# Shaping a nanobody against a nematode glutathione transferase

The target was a glutathione transferase from Acrobeloides nanus, possibly a single domain of it. The site was a largely helical surface mixing aromatic, aliphatic and basic side chains, bordered by loops.

Target sequence: MVLAGCSEEDKETCFKEKFMPAVEKTFPVLIRYLRESESGFFFKSGVSWVDFFIANKVLSLNGFHPELFEKYNELKEHCDRVHSLPQLKNYLEKREKTPF

Starting nanobody, 126 residues and numbered sequentially: QVQLVESGGGLVQAGDSLRLSCAASGRIDSGYAMAWFRQAPGKEREFVAAIFWSDGEIYYADSVRGRFTISKDNAKNTVNLRMNSLKSEDTAIYYCAAEQFFFFLLLLFGEGADYWGQGTQVTVSS

Every structure and outcome described here was computed, not measured.

Initially, the binder's CDR3 loop lay across a hydrophobic stretch that included the target's Phe19, Thr26, Leu30, Tyr33 and Phe53. CDR2 also touched target Phe53, while CDR1 met target Ala4. All changes were made in the binder.

## 1. p.Phe52Lys

With p.Phe52Lys in CDR2, predicted affinity held steady. Phenylalanine had packed against target Phe53, whereas lysine sat near the like charge of target Lys57. The pose shifted and binder Tyr59 gained contact with target Trp49, perhaps compensating. The starting design remained the running best.

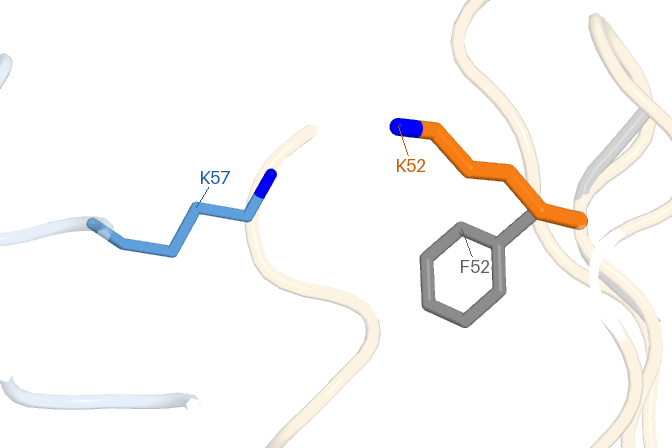
The change p.Phe52Lys near target Lys57, with the old binder overlaid on the new pose: old side chain gray, new orange, target blue. These views use one predicted model apiece and draw its polar contacts as dashes; the text goes by what most predictions agree on, which may be fewer bonds.

## 2. p.Leu108Asp

The CDR3 change p.Leu108Asp was predicted to diminish binding. Leucine had rested against target Trp49, and the variant could not be placed reliably. A short, charged side chain was probably a poor partner for the indole ring.

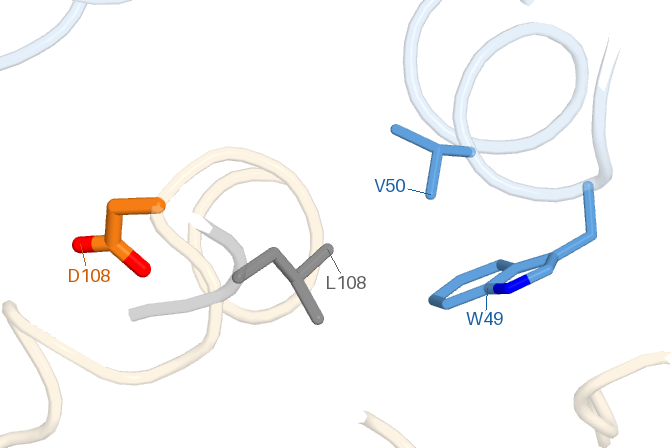
The p.Leu108Asp variant overlaid on the earlier pose, with target Trp49 and Val50.

## 3. p.Gly31Asp

In CDR1, p.Gly31Asp scored level with the running best. Glycine had only grazed target Ala4 and Gly5. The new pose was uncertain, but this edge of the interface apparently tolerated a small polar side chain.

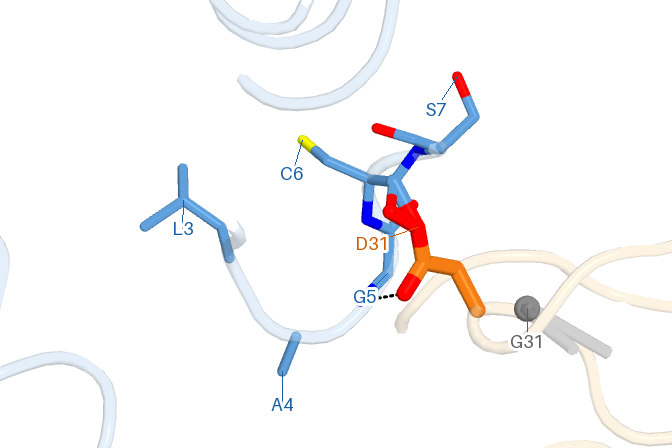
The change p.Gly31Asp beside target Leu3 through Ser7.

## 4. p.Leu105Tyr

Predicted affinity decreased with p.Leu105Tyr. This CDR3 leucine had packed against target Phe53. No dependable pose emerged, though a rigid ring tipped with a hydroxyl may have fitted the space poorly.

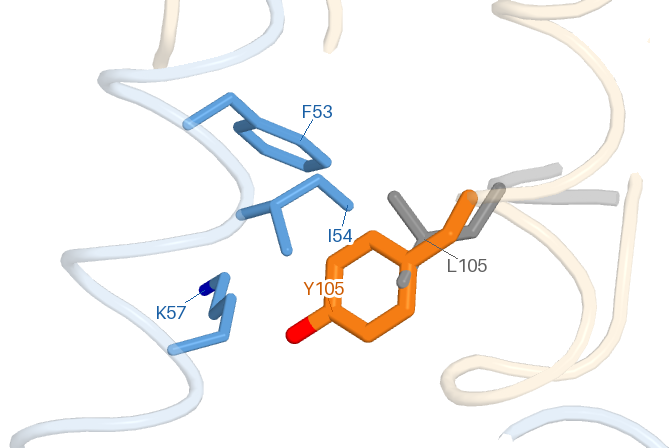
The change p.Leu105Tyr with target Phe53, Ile54 and Lys57.

## 5. p.Phe52Asn

The design carrying p.Phe52Asn scored alongside the running best. Asparagine's placement was unclear. Since both it and lysine were tolerated, the original ring's contact with target Phe53 seemed dispensable.

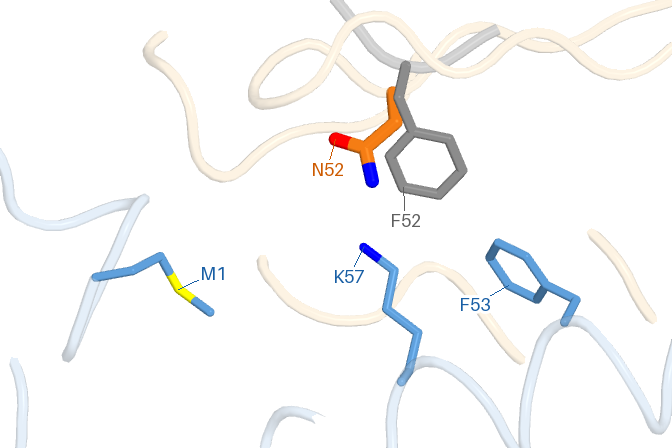
The change p.Phe52Asn with target Met1, Phe53 and Lys57.

## 6. p.Leu105Met

Predicted affinity was essentially unchanged by p.Leu105Met, which was not kept. Methionine touched target Leu30 and Lys57 in place of Phe53. Flexible and nonpolar, it could presumably adapt to a space that suited tyrosine less well.

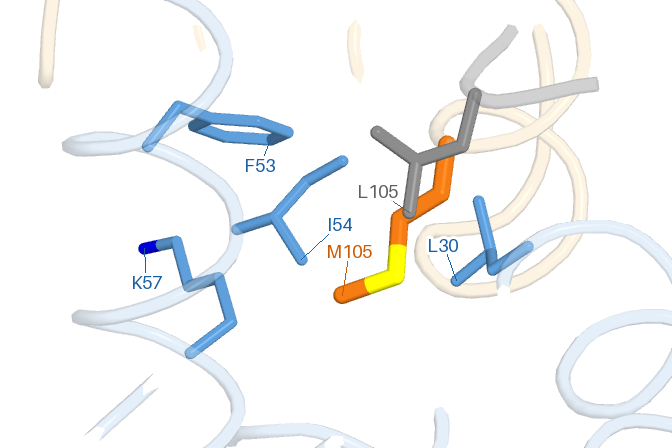
The change p.Leu105Met among target Leu30, Phe53, Ile54 and Lys57.

## 7. p.Asp55Glu

The CDR2 change p.Asp55Glu brought neither a predicted gain nor a loss. Aspartate had merely brushed target Met1, and glutamate's position was unresolved. Lengthening a peripheral side chain while keeping its charge evidently mattered little.

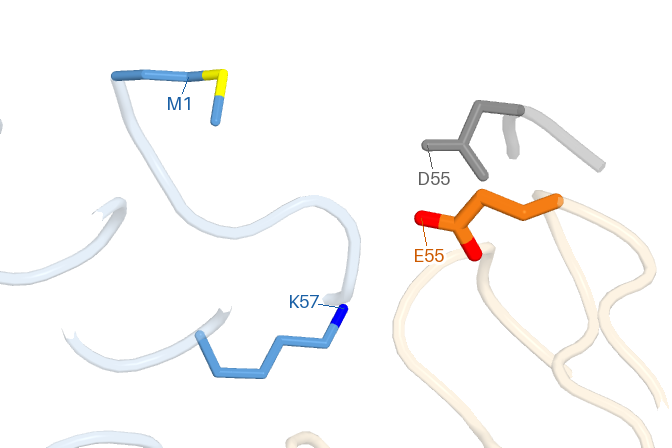
The change p.Asp55Glu near target Met1 and Lys57.

## 8. p.Gly31Ile

With p.Gly31Ile, the design scored below the running best. No reliable pose showed what replaced glycine's faint contact with target Ala4 and Gly5. Because aspartate had been tolerated, isoleucine's branched, nonpolar bulk was a likelier cause than the loss of glycine itself.

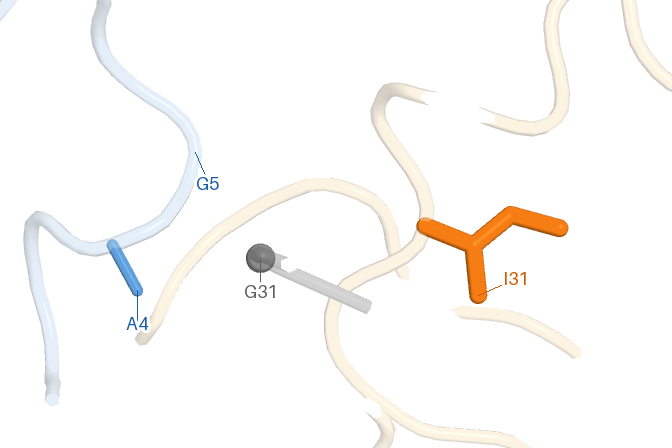
The p.Gly31Ile variant overlaid on the earlier pose, with target Ala4 and Gly5.

## 9. p.Phe103Tyr

The CDR3 change p.Phe103Tyr was predicted to boost binding. Phenylalanine had made no consistent contact, but tyrosine packed against target Ala22, Lys25 and Thr26. Its hydroxyl may have suited this partly polar helix face, and the new packing apparently outweighed binder Phe104 losing touch with target Phe53. This design became the running best.

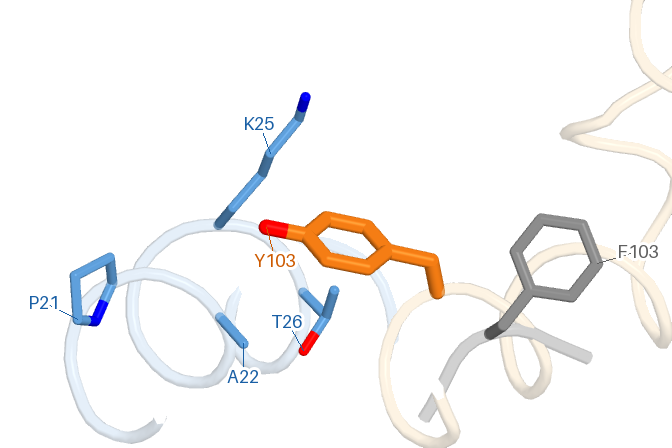
The change p.Phe103Tyr with target Pro21, Ala22, Lys25 and Thr26.

## 10. p.Phe101Tyr

Nearby in CDR3, p.Phe101Tyr gave a predicted loss. In the running best, phenylalanine touched target Leu3, Phe53 and Lys57; tyrosine met only Lys18. Binder Phe102 also lost contact with target Thr26, suggesting that the hydroxyl displaced the ring and disturbed its neighbor.

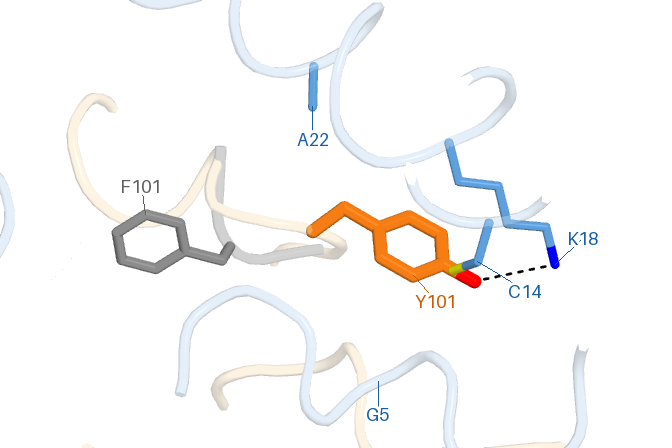
The change p.Phe101Tyr with target Gly5, Cys14, Lys18 and Ala22, the old binder overlaid on the new pose.

## 11. p.Gln100Ser

The CDR3 change p.Gln100Ser left predicted affinity about where it was. Serine packed against target Ala4, which glutamine had only skimmed, and binder Asp29 gained contact with target Gly5. These peripheral contacts seemed to add little, and the change was set aside.

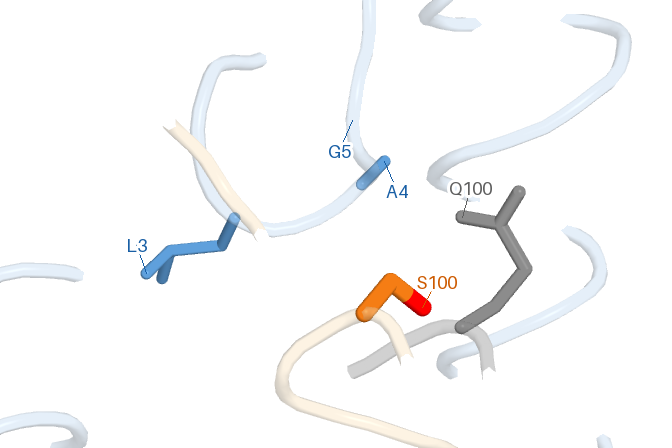
The change p.Gln100Ser beside target Leu3, Ala4 and Gly5.

## 12. p.Leu106Pro

Predicted affinity fell with p.Leu106Pro. This CDR3 leucine had covered target Thr26, Val29 and Leu30. The new pose was doubtful, but proline would offer less nonpolar reach and might also distort the loop.

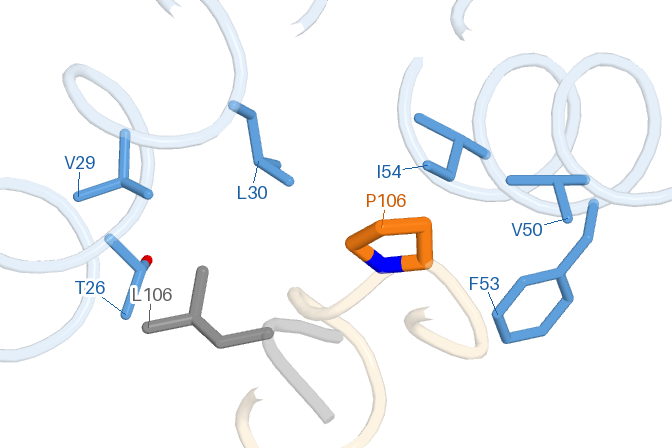
The p.Leu106Pro variant overlaid on the earlier pose, with target residues including Thr26, Val29 and Leu30.

## 13. p.Phe109Tyr

A large predicted loss followed p.Phe109Tyr in CDR3. Phenylalanine had occupied a hydrophobic pocket formed by target Leu30, Tyr33, Phe42, Phe43, Val50 and Ile54. The variant lacked a trustworthy pose; plausibly, the pocket offered the hydroxyl neither room nor a hydrogen-bond partner.

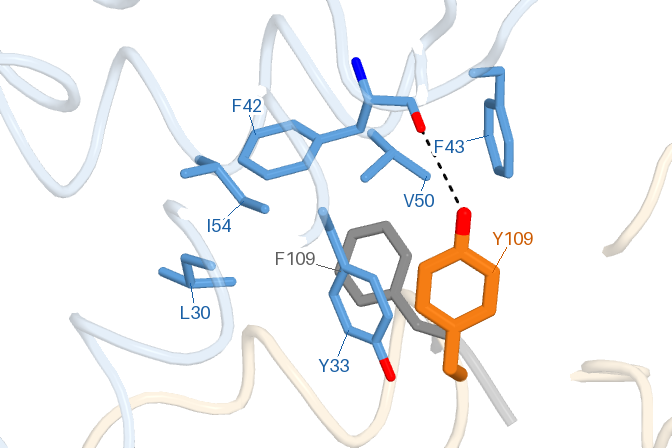
The change p.Phe109Tyr among target Leu30, Tyr33, Phe42, Phe43, Val50 and Ile54.

## 14. p.Leu106Thr

The p.Leu106Thr design scored below the running best. Its pose was uncertain, but threonine, like proline, was probably too short to reproduce leucine's cover of target Thr26, Val29 and Leu30.

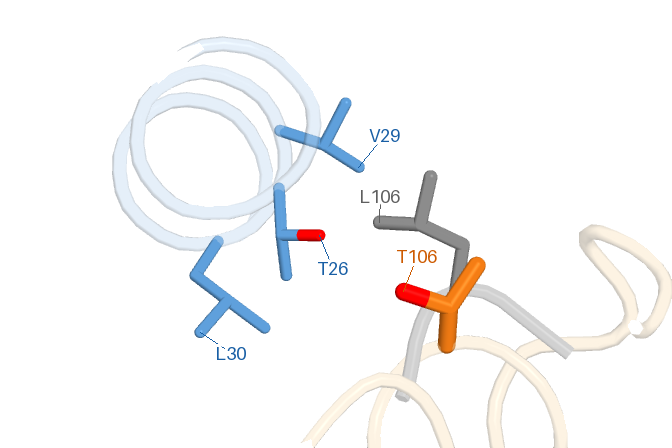
The change p.Leu106Thr with target Thr26, Val29 and Leu30.

## 15. p.Phe102Glu

In CDR3, p.Phe102Glu was predicted to diminish binding. The ring had nestled among target Leu3, Phe19, Ala22, Val23, Thr26, Phe27 and Leu61. Glutamate could not be placed with confidence, and burying its charge in such nonpolar surroundings would likely be costly.

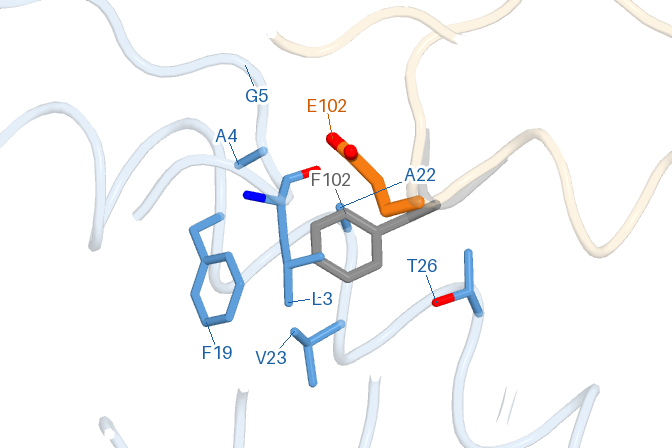
The change p.Phe102Glu with target residues including Phe19, Ala22, Val23 and Thr26.

## 16. p.Tyr59Val

Predicted affinity increased with p.Tyr59Val in CDR2. Tyrosine had packed against target Phe53 alone, whereas valine reached both Trp49 and Phe53. A compact nonpolar side chain may have settled more snugly against the two rings. The change joined Tyr103 in the running best.

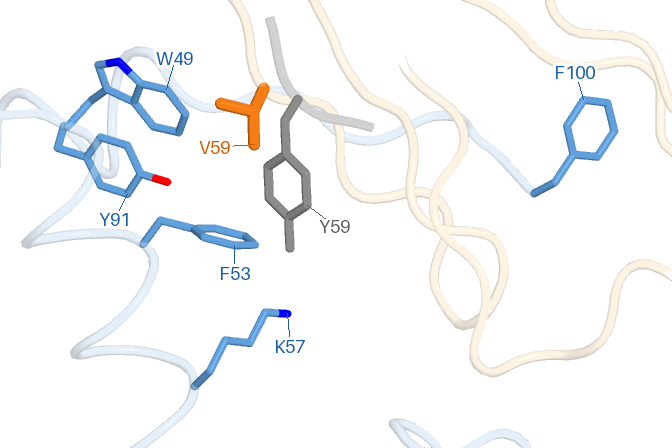
The change p.Tyr59Val with target residues including Trp49, Phe53 and Lys57.

## 17. p.Phe109Ile

The p.Phe109Ile design scored above the running best and replaced it. Isoleucine retained contact with target Leu30, Tyr33 and Phe42 but gave up Phe43, Val50 and Ile54, so the contacts alone did not explain the gain. Together with the tyrosine result, it suggested that the pocket preferred a smaller, wholly nonpolar occupant.

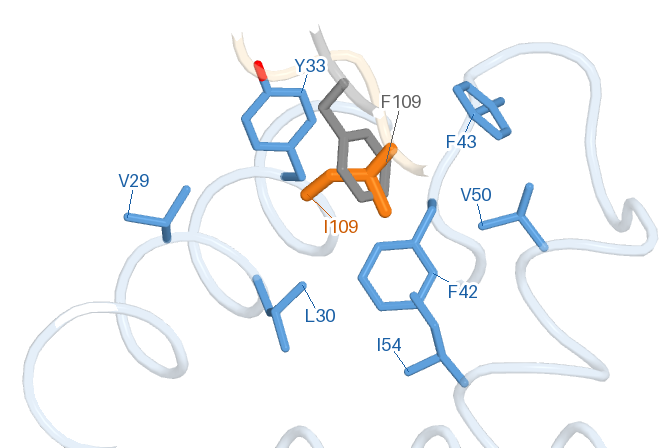
The change p.Phe109Ile with target residues including Leu30, Tyr33 and Phe42.

## 18. p.Gly110Arg

Predicted affinity decreased sharply with p.Gly110Arg. This CDR3 glycine had lightly touched target Tyr33, and the variant had no reliable pose. Arginine may have crowded the adjoining pocket or disrupted a backbone turn that needed glycine.

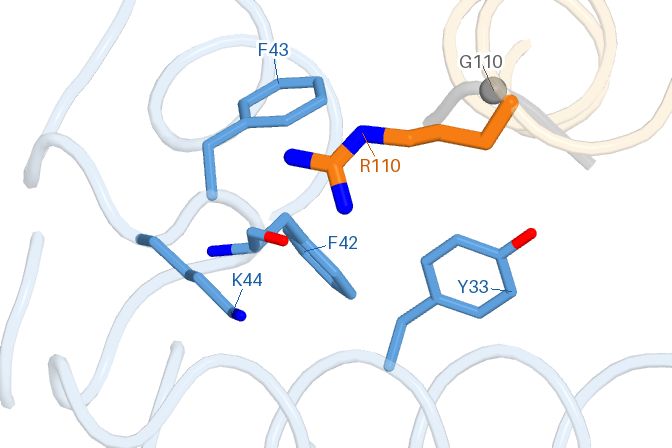
The p.Gly110Arg variant overlaid on the earlier pose, with target Tyr33, Phe42, Phe43 and Lys44.

## 19. p.Ser54Thr

The CDR2 change p.Ser54Thr produced a large predicted loss. Serine had made no persistent contact, while threonine packed against target Ala4. That added contact did not account for so steep a drop, and the cause remained unclear.

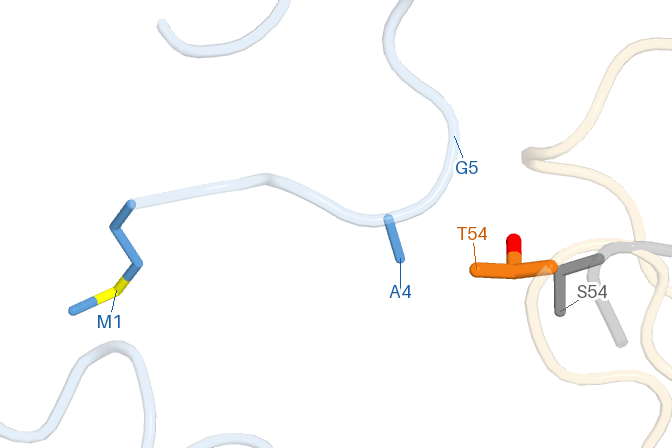
The change p.Ser54Thr near target Met1, Ala4 and Gly5.

## The resulting design

The best design overall was design 17, carrying p.Tyr59Val + p.Phe103Tyr + p.Phe109Ile. It scored far above the starting nanobody, with moderate confidence in its predicted interface.

Final sequence: QVQLVESGGGLVQAGDSLRLSCAASGRIDSGYAMAWFRQAPGKEREFVAAIFWSDGEIVYADSVRGRFTISKDNAKNTVNLRMNSLKSEDTAIYYCAAEQFFYFLLLLIGEGADYWGQGTQVTVSS

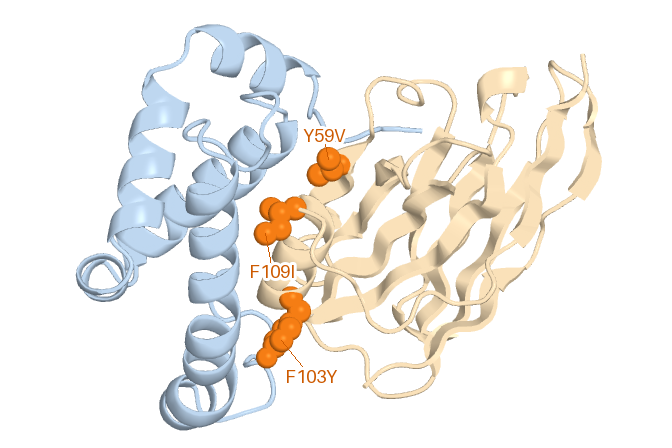
The final complex, with the target pale blue, the binder pale orange and side chains differing from the start as orange spheres.

## What this target wanted from a binder

The predictions favored a mainly hydrophobic CDR3. Binder Phe102 lay among target Phe19, Val23 and Phe27, Leu106 covered target Thr26, Val29 and Leu30, and Leu108 met target Trp49 and Phe53. Position 109 did best with isoleucine against target Leu30, Tyr33 and Phe42, while position 105 accepted leucine or methionine. Phenylalanine was preferred at 101, but tyrosine at 103, beside target Ala22 and Thr26. In CDR2, compact Val59 suited the target's Trp49 and Phe53.

Salt bridges flanked this core, linking binder Glu57 to target Lys57 and Arg95, and binder Glu111 to target Arg32. Glu111 also hydrogen-bonded to target Tyr33. Neither glutamate was varied, so their contribution was untested.

The predictions disfavored acidic side chains at binder positions 102 and 108, tyrosine at 101, 105 and 109, and shorter replacements for Leu106. They also argued against isoleucine at 31 and strongly against arginine at 110 or threonine at 54, although those positions had scarcely touched the target. Positions 52, 55 and 100 tolerated the changes tried, without predicted benefit.